# Substitutions in a minibinder against a cobalamin adenosyltransferase-like domain-containing protein

Target sequence: MFTGRGDKGETDTGIGERVNKGSPIIDLEGDLDELNSFVGFARSISRWGDIKSDLEAVQRDLFTVGEHVTLKGRKRIITEDRVKWLEERIAQYSKEFGKVTLFVLQGGSQEAASLHIARTVCRRAERDLTRIASGREIDKAVQGYMNRLSSLFFYHALVSNKRLGFEEEIWPLKYP

Starting binder, 64 residues: GISLKRLIEILEDFSEEQGLSDDQIKEMVKQFKEKLKENGGKLSFAEKMQIFFEIFFKFYEQIQ

This is the structural model for those sequences.
Amino acid sequence: MFTGRGDKGETDTGIGERVNKGSPIIDLEGDLDELNSFVGFARSISRWGDIKSDLEAVQRDLFTVGEHVTLKGRKRIITEDRVKWLEERIAQYSKEFGKVTLFVLQGGSQEAASLHIARTVCRRAERDLTRIASGREIDKAVQGYMNRLSSLFFYHALVSNKRLGFEEEIWPLKYP
Amino acid sequence: GISLKRLIEILEDFSEEQGLSDDQIKEMVKQFKEKLKENGGKLSFAEKMQIFFEIFFKFYEQIQ
Repeated sequence: MFTGRGDKGETDTGIGERVNKGSPIIDLEGDLDELNSFVGFARSISRWGDIKSDLEAVQRDLFTVGEHVTLKGRKRIITEDRVKWLEERIAQYSKEFGKVTLFVLQGGSQEAASLHIARTVCRRAERDLTRIASGREIDKAVQGYMNRLSSLFFYHALVSNKRLGFEEEIWPLKYP
Repeated sequence: GISLKRLIEILEDFSEEQGLSDDQIKEMVKQFKEKLKENGGKLSFAEKMQIFFEIFFKFYEQIQ
């Protein structure tokens, strides 16, 4: 951490010294830490109890993923039930939102924008995980979990805007 | 933690995905950095994100 140095006009929360970037696993560890921060932020500003609860569970799962990718023989694992849980949550929000044909899917609210940022960081983490999967024992459930997680954030963002009334404003403008 | 440099990279990528031009992104980042400096470097991650969104949505509304 860069502490007590330099620019008093800014906080450097992540790096004071350049570490050796000798492997993709270090990149993935950074991605997961970043993802956890953005998920935590999205959770803090969400007004919906179900979305907040989902994001809390995701943060716990991401801790387990981080342990899995850095240490072999860990007893905590991402089970297939966690992947199924993601699928069920995604299906529920997909049903709530309905057909994705009438909305411009943009960061219309801070809540939705924060989830789109989390989605972007999540997709980077998934790519970095794929890069190491051939050279390490990475459980299929962990890969399945990370593969589906960005879709959860996607539907969280859609539902957040829908619940905030975004659909009503678009409806009058699109059908005179 | 996320370094400021890394945070800005992520926010630039997000802004580009939302349709902001390179010129808009440069100006947005400039304003973001200026706002962070005005606050004396004591901002939490959440506070930085709130500042970002205040600035981002001003630019985003211009392209709607």

The site on the target was largely helical. A hydrophobic patch formed by F38, F41, A113, I117 and V121 was bordered by charged E34 and R124, polar Q110 and T120, and the G107–S109 loop. The binder covered it mainly with helices 1 and 3.

All structures and binding effects were computed, not measured. Each candidate was built on and compared with the reference, the best design up to that point.

## 1. E17->D / F52->I

E17->D / F52->I was predicted to be damaging. In binder helix 1, E17 had hydrogen-bonded to target T120, whereas aspartate, one methylene shorter, made no stable contact. In helix 3, isoleucine lost the marginal contact of F52 with target I117. Reduced reach at either position could explain the loss. The starting design remained the reference.

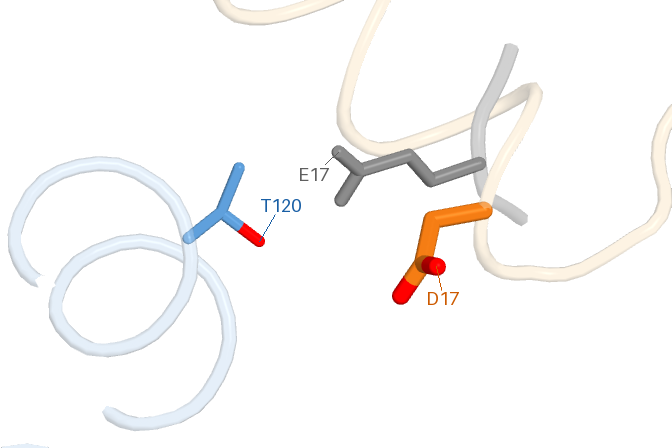
Binder E17->D near target T120, with the old side chain in gray, the new one in orange and target residues in blue. Each close-up shows one of several predicted models, with close polar atoms joined by dashes; some don't hold up in repeat predictions, and the text doesn't count them.

## 2. I2->L / A46->Y

I2->L / A46->Y scored about level with the reference and was not kept. Near the binder's N-terminus, leucine lay against target E34 and F38 as isoleucine had. In helix 3, tyrosine met target F41 just as alanine had, so the added ring found no new partner.

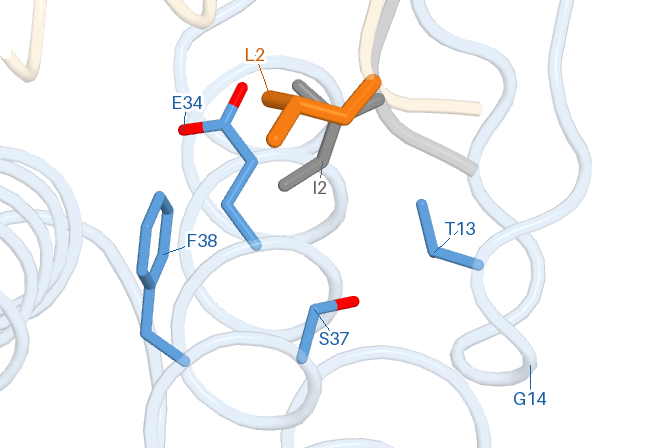
Binder I2->L with target E34, S37 and F38.

## 3. I2->V / R6->F / G41->E / F45->I

A large predicted loss followed I2->V / R6->F / G41->E / F45->I, and the binder could no longer be placed reliably. R6 in helix 1 had formed a salt bridge with target E34, which phenylalanine cannot do. Binder I2 and F45 had both touched target F38, and both became smaller. Binder G41, in a loop, had no stable target contact. The four effects could not be separated.

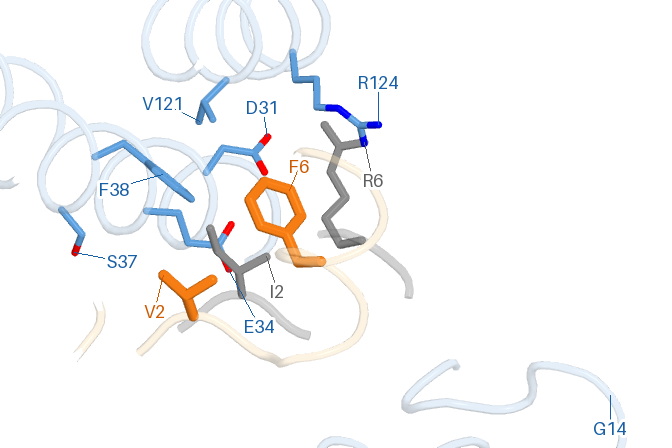
Binder R6->F and I2->V with target E34, F38 and R124.

## 4. I2->T / R6->Y / L36->M / F53->N

The modelled interface deteriorated sharply with I2->T / R6->Y / L36->M / F53->N, leaving no dependable pose. F53 in binder helix 3 had rested against target F41, Q110, A113, S114 and I117, a partly hydrophobic surface that probably suits asparagine poorly. The candidate also gave up the charge of binder R6 and made position 2 more polar. L36, in helix 2, had lain outside the interface.

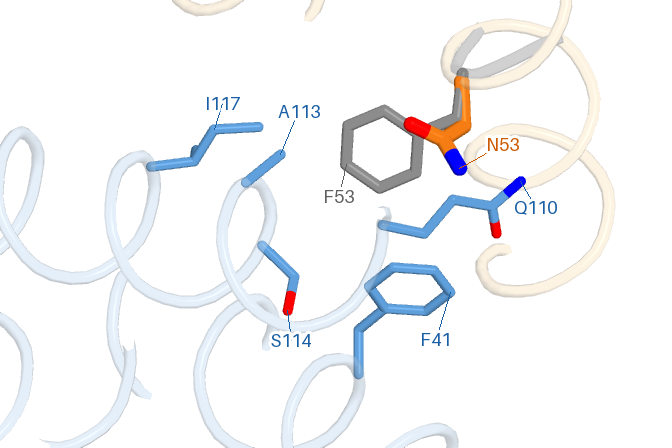
Binder F53->N, laid onto the earlier design's pose, with target F41, Q110, A113 and I117.

## 5. F14->M / F53->V

F14->M / F53->V scored far below the reference, and its binding mode was uncertain. F14 in binder helix 1 had covered target A113, H116 and I117, two of which F53 also touched. Both replacements were hydrophobic, but flexible methionine and short, β-branched valine may together have left this shared surface poorly filled.

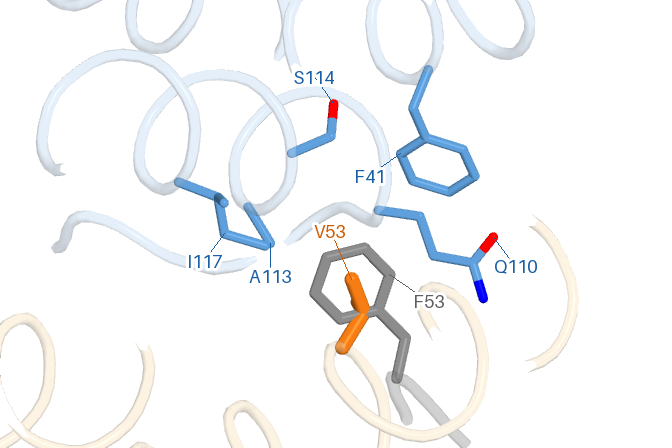
Binder F53->V with target F41, A113 and I117.

## 6. R6->L / L11->F / F45->Y / K48->Y

Predicted binding was much weaker for R6->L / L11->F / F45->Y / K48->Y, which had no well-defined pose. Leucine removed the charge that paired with target E34, and tyrosine added a hydroxyl to the binder ring lying against target S37, F38 and F41. Binder L11 had only grazed target I117, and K48 had no lasting contact. No single cause could be assigned.

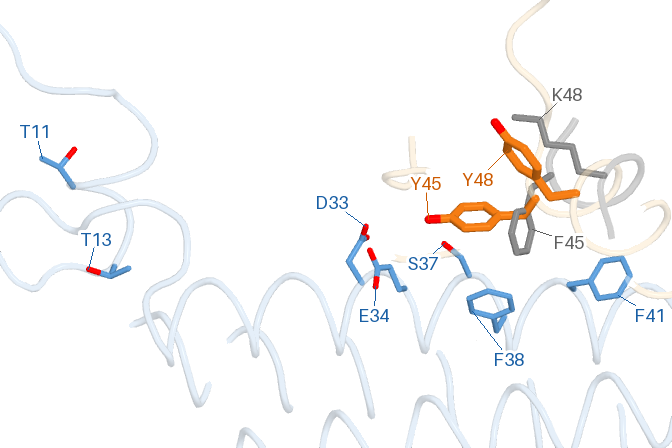
Binder F45->Y and K48->Y with target E34, S37, F38 and F41.

## 7. Q50->R / F53->Y

Q50->R / F53->Y was predicted to be severely damaging, and no reliable complex emerged. Binder Q50 had lightly touched target F41, I45 and Q110, next to the surface occupied by F53. A bulky guanidinium group and an added hydroxyl may have been hard to accommodate together there.

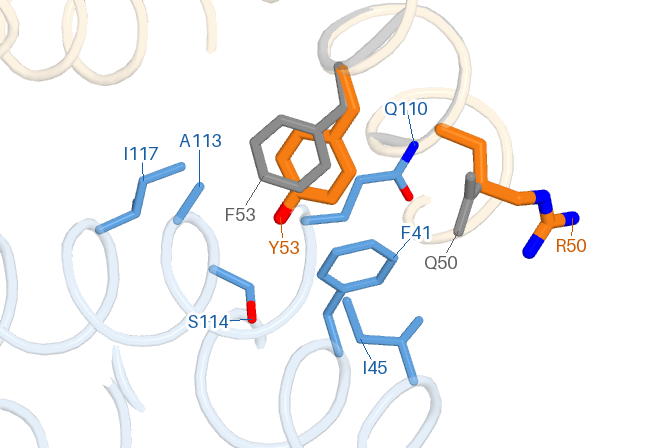
Binder F53->Y and Q50->R, laid onto the earlier design's pose, with target F41, I45, Q110 and I117.

## 8. K33->E / K48->L

K33->E / K48->L was predicted to be tolerated, with no clear gain, and was not retained. Neither binder position, in helices 2 and 3 respectively, held a stable target contact before or after. This probably explains why reversing one charge and removing another mattered so little.

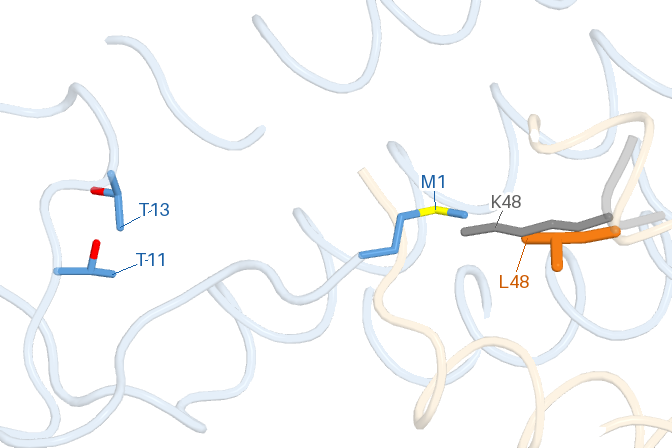
Binder K48->L with target M1, T11 and T13.

## 9. F53->E / F57->Y

F53->E / F57->Y brought a large predicted loss and an unresolved pose. Glutamate put a charge at a binder position that had faced target F41 and I117, where burial would probably be costly. One helical turn along, F57 had lain across target G107–Q110 and A113. The effect of its added hydroxyl was not isolated.

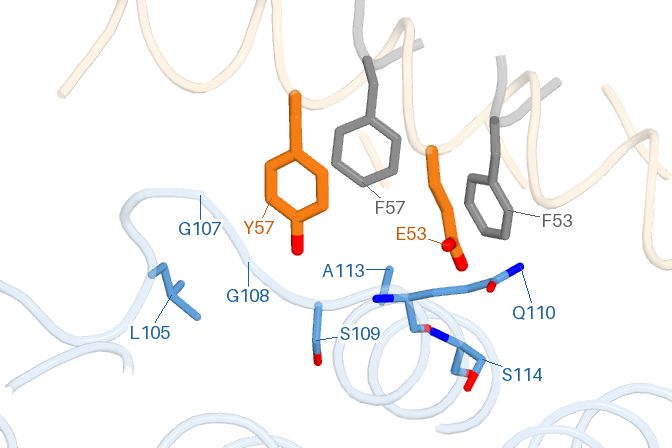
Binder F53->E and F57->Y with target G107–Q110 and A113.

## 10. F53->L / Y60->W

The modelled interface improved greatly with F53->L / Y60->W, and this candidate became the reference. Leucine kept only target F41 and Q110 of the five residues F53 had touched. Near the end of helix 3, tryptophan lay against target L105 and G107, where tyrosine had met Q106. Binder L11 and M49 gained contacts with target I117 and Q50 with target F41, while binder F45 lost its contact with F41.

Leucine is hydrophobic, unlike asparagine or glutamate, longer than valine and less bulky than an aromatic residue, so it may have let its neighbours settle closer. The broad indole may equally have suited the target loop, and neither substitution was tested alone.

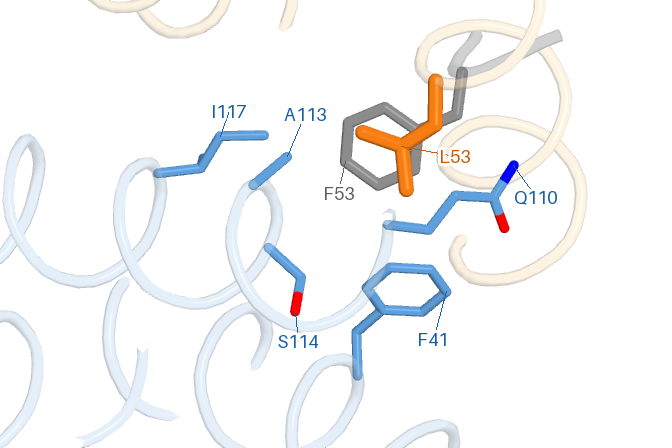
Binder F53->L with target F41, Q110, A113 and I117.

## 11. E54->N / F57->A

E54->N / F57->A left predicted binding essentially unchanged and was not adopted. Alanine gave up the contacts of binder F57 with target G108–Q110 and A113. Asparagine hydrogen-bonded to target Q110, which E54 had only brushed. Binder E17 also packed against target T120, while Q50 lost target F41. Either the changes offset one another or the ring at 57 contributed little.

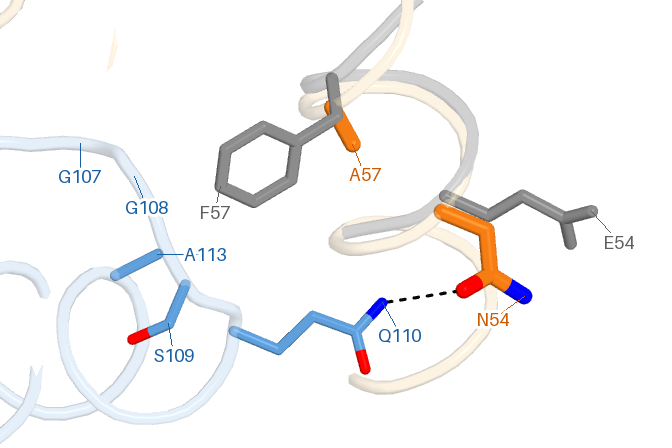
Binder F57->A and E54->N with target G108–Q110 and A113.

## 12. L7->M / F45->Y

L7->M / F45->Y scored far below the reference. In binder helix 1, methionine lost the contact L7 had made with target F38. Tyrosine kept target S37 and F38 and added F41, but binder M49 lost target I117. The extra contact evidently did not compensate, perhaps because packing across the hydrophobic patch was disturbed.

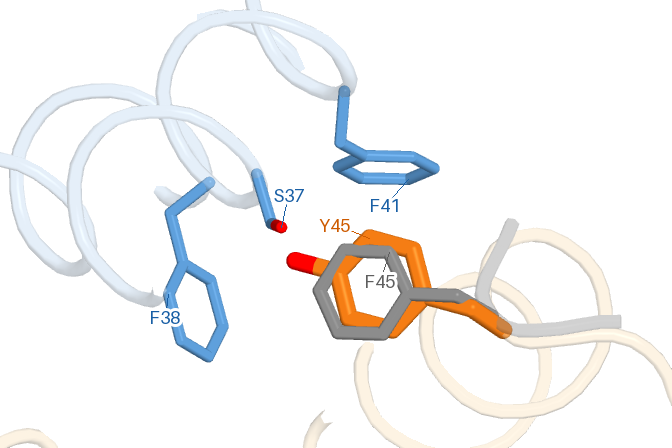
Binder F45->Y with target S37, F38 and F41.

## 13. D13->Q / F52->V

Predicted binding was much weaker with D13->Q / F52->V. In binder helix 1, glutamine replaced the salt bridge to target R124 with a hydrogen bond and touched target T120. Valine scarcely reached target I117, against which F52 had packed in the current reference, and binder L11 lost I117 too. Binder E9 gained a salt bridge to R124, and L53 reached target A113. Since R124 still had a charged partner, poorer coverage of I117 was a plausible cause.

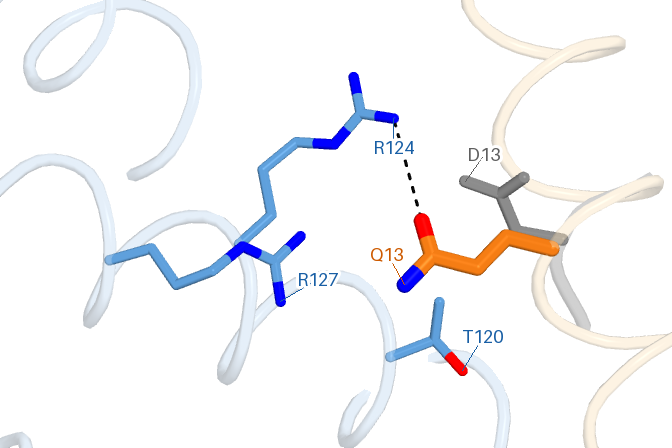
Binder D13->Q with target T120, R124 and R127.

## 14. M49->W / Q50->R

With M49->W / Q50->R the modelled interface deteriorated severely, and the pose became uncertain. Binder M49 had spanned target F38, F41 and I117 at the centre of the patch, where a large, rigid indole may not fit. Arginine replaced the glutamine lying against target F41. It had also appeared in candidate 7, again with a second substitution, so its own effect remained unknown.

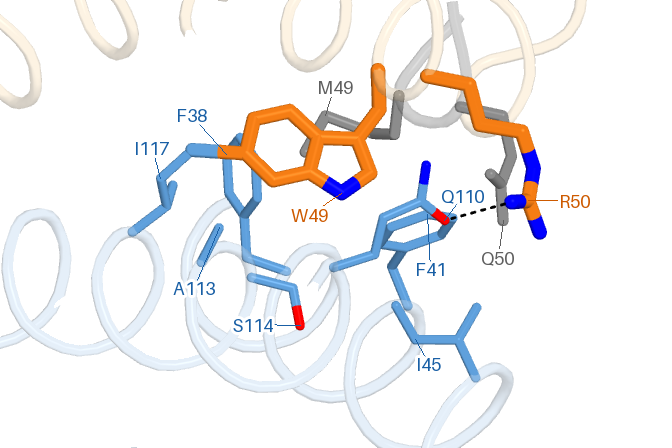
Binder M49->W and Q50->R with target F38, F41 and I117.

## 15. Q50->K / F57->L

Q50->K / F57->L was predicted to be advantageous and became the reference. Lysine kept the contact with target F41, possibly through its methylene chain, and ends in a smaller group than arginine. Leucine retained target G108 and Q110 but released S109 and A113. Binder L53 now reached A113, and E17 packed against target T120. The smaller residue at 57 may have allowed a closer fit, although the two contributions were not separated.

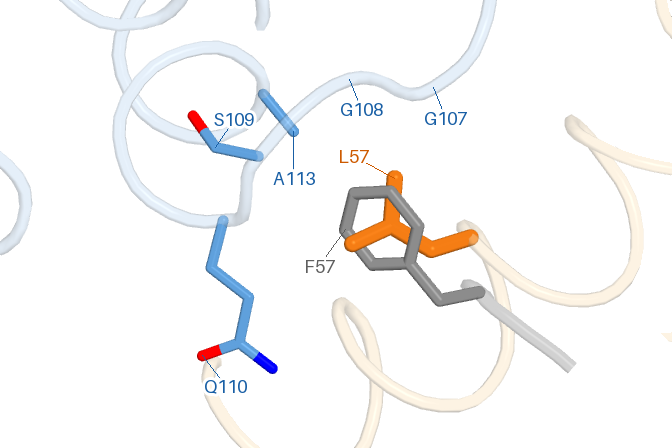
Binder F57->L with target G108–Q110 and A113.

## 16. F45->L / F52->N

A large predicted loss accompanied F45->L / F52->N, with no trustworthy placement of the binder. Binder F45 had covered target S37 and F38, and F52 had covered target I117. Removing both rings, one in exchange for a polar amide, probably weakened hydrophobic packing on two sides of the patch.

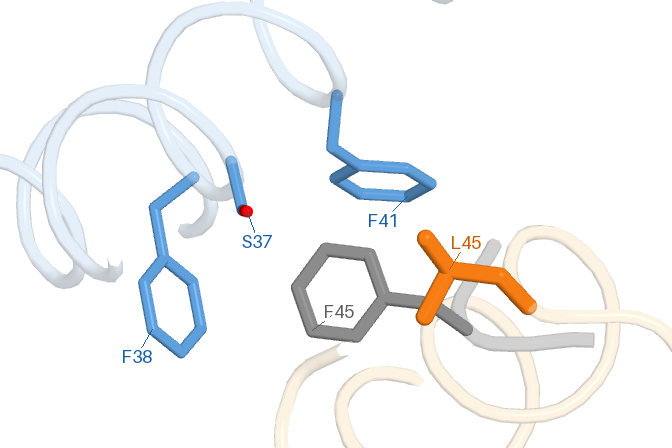
Binder F45->L, laid onto the earlier design's pose, with target S37, F38 and F41.

## 17. G1->S / Q24->M / L43->Q / E61->A

G1->S / Q24->M / L43->Q / E61->A scored above the reference and replaced it. These binder positions lay at the N-terminus, in helix 2, in a loop and in helix 3, respectively. None made a stable target contact before or after, so the contacts did not explain the predicted gain. An effect on the binder's own fold was possible, as alanine and methionine favor helices.

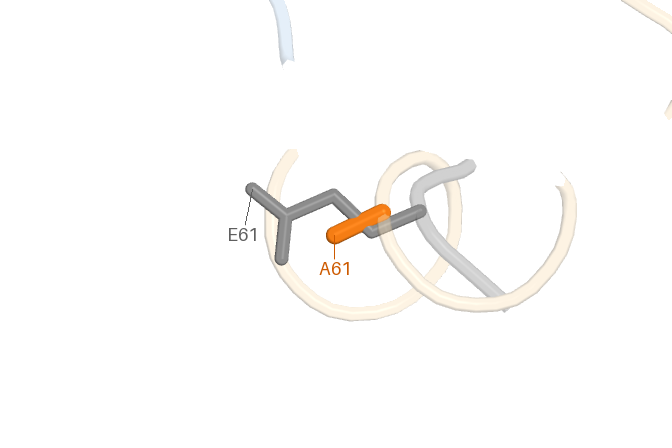
Binder E61->A, with no target residue close enough to be drawn.

## 18. R6->I / F52->Y

R6->I / F52->Y was predicted to be strongly damaging. Isoleucine lost the salt bridge to target E34 and only grazed that residue, tyrosine lost the contact with target I117, and the binder shifted on the target. Removing arginine also ended a close approach to the like-charged target R124, but any relief was apparently outweighed. The reference was unchanged.

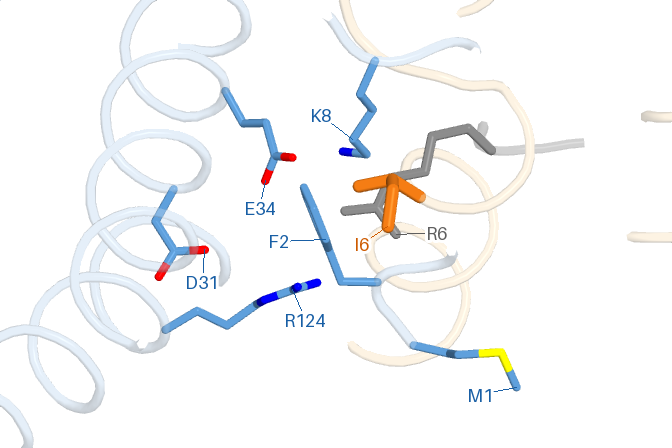
Binder R6->I with target D31, E34 and R124.

## The final design and what the target favors

Candidate 17 was the best design overall. It carried F53->L / Y60->W, Q50->K / F57->L and G1->S / Q24->M / L43->Q / E61->A. Its interface was modelled with confidence, and its predicted binding was far stronger than that of the starting design.

Final sequence: SISLKRLIEILEDFSEEQGLSDDMIKEMVKQFKEKLKENGGKQSFAEKMKIFLEIFLKFWAQIQ

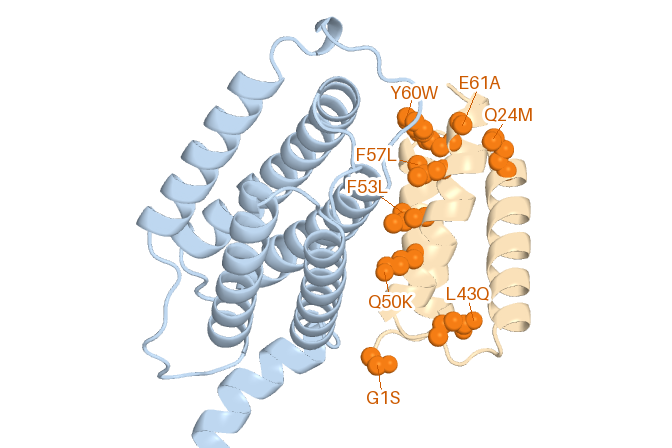
The whole final complex, with the target in pale blue, the binder in pale orange and side chains that differ from the start as orange spheres.

The predictions favored close hydrophobic coverage of the target's central patch. Binder I2, L7, I10, F45 and M49 met target F38, while A46, M49, K50 and L53 met target F41. Target I117 was covered by binder L11, F14, M49 and F52, and target A113 by F14, L53 and F56. Phenylalanine appeared preferable at binder positions 45 and 52, where every replacement, including tyrosine, belonged to a candidate with a predicted loss. Further along helix 3, the favored combination was leucine at 53 and 57, with tryptophan at 60 against target G107 and G108.

At the rim, the predictions favored binder R6 paired with target E34, and E17 reaching target T120. They argued against uncharged residues at binder position 6, tryptophan at 49, arginine at 50, and polar, charged or short β-branched residues at 53. Because every candidate combined substitutions, these preferences remain inferences rather than isolated effects.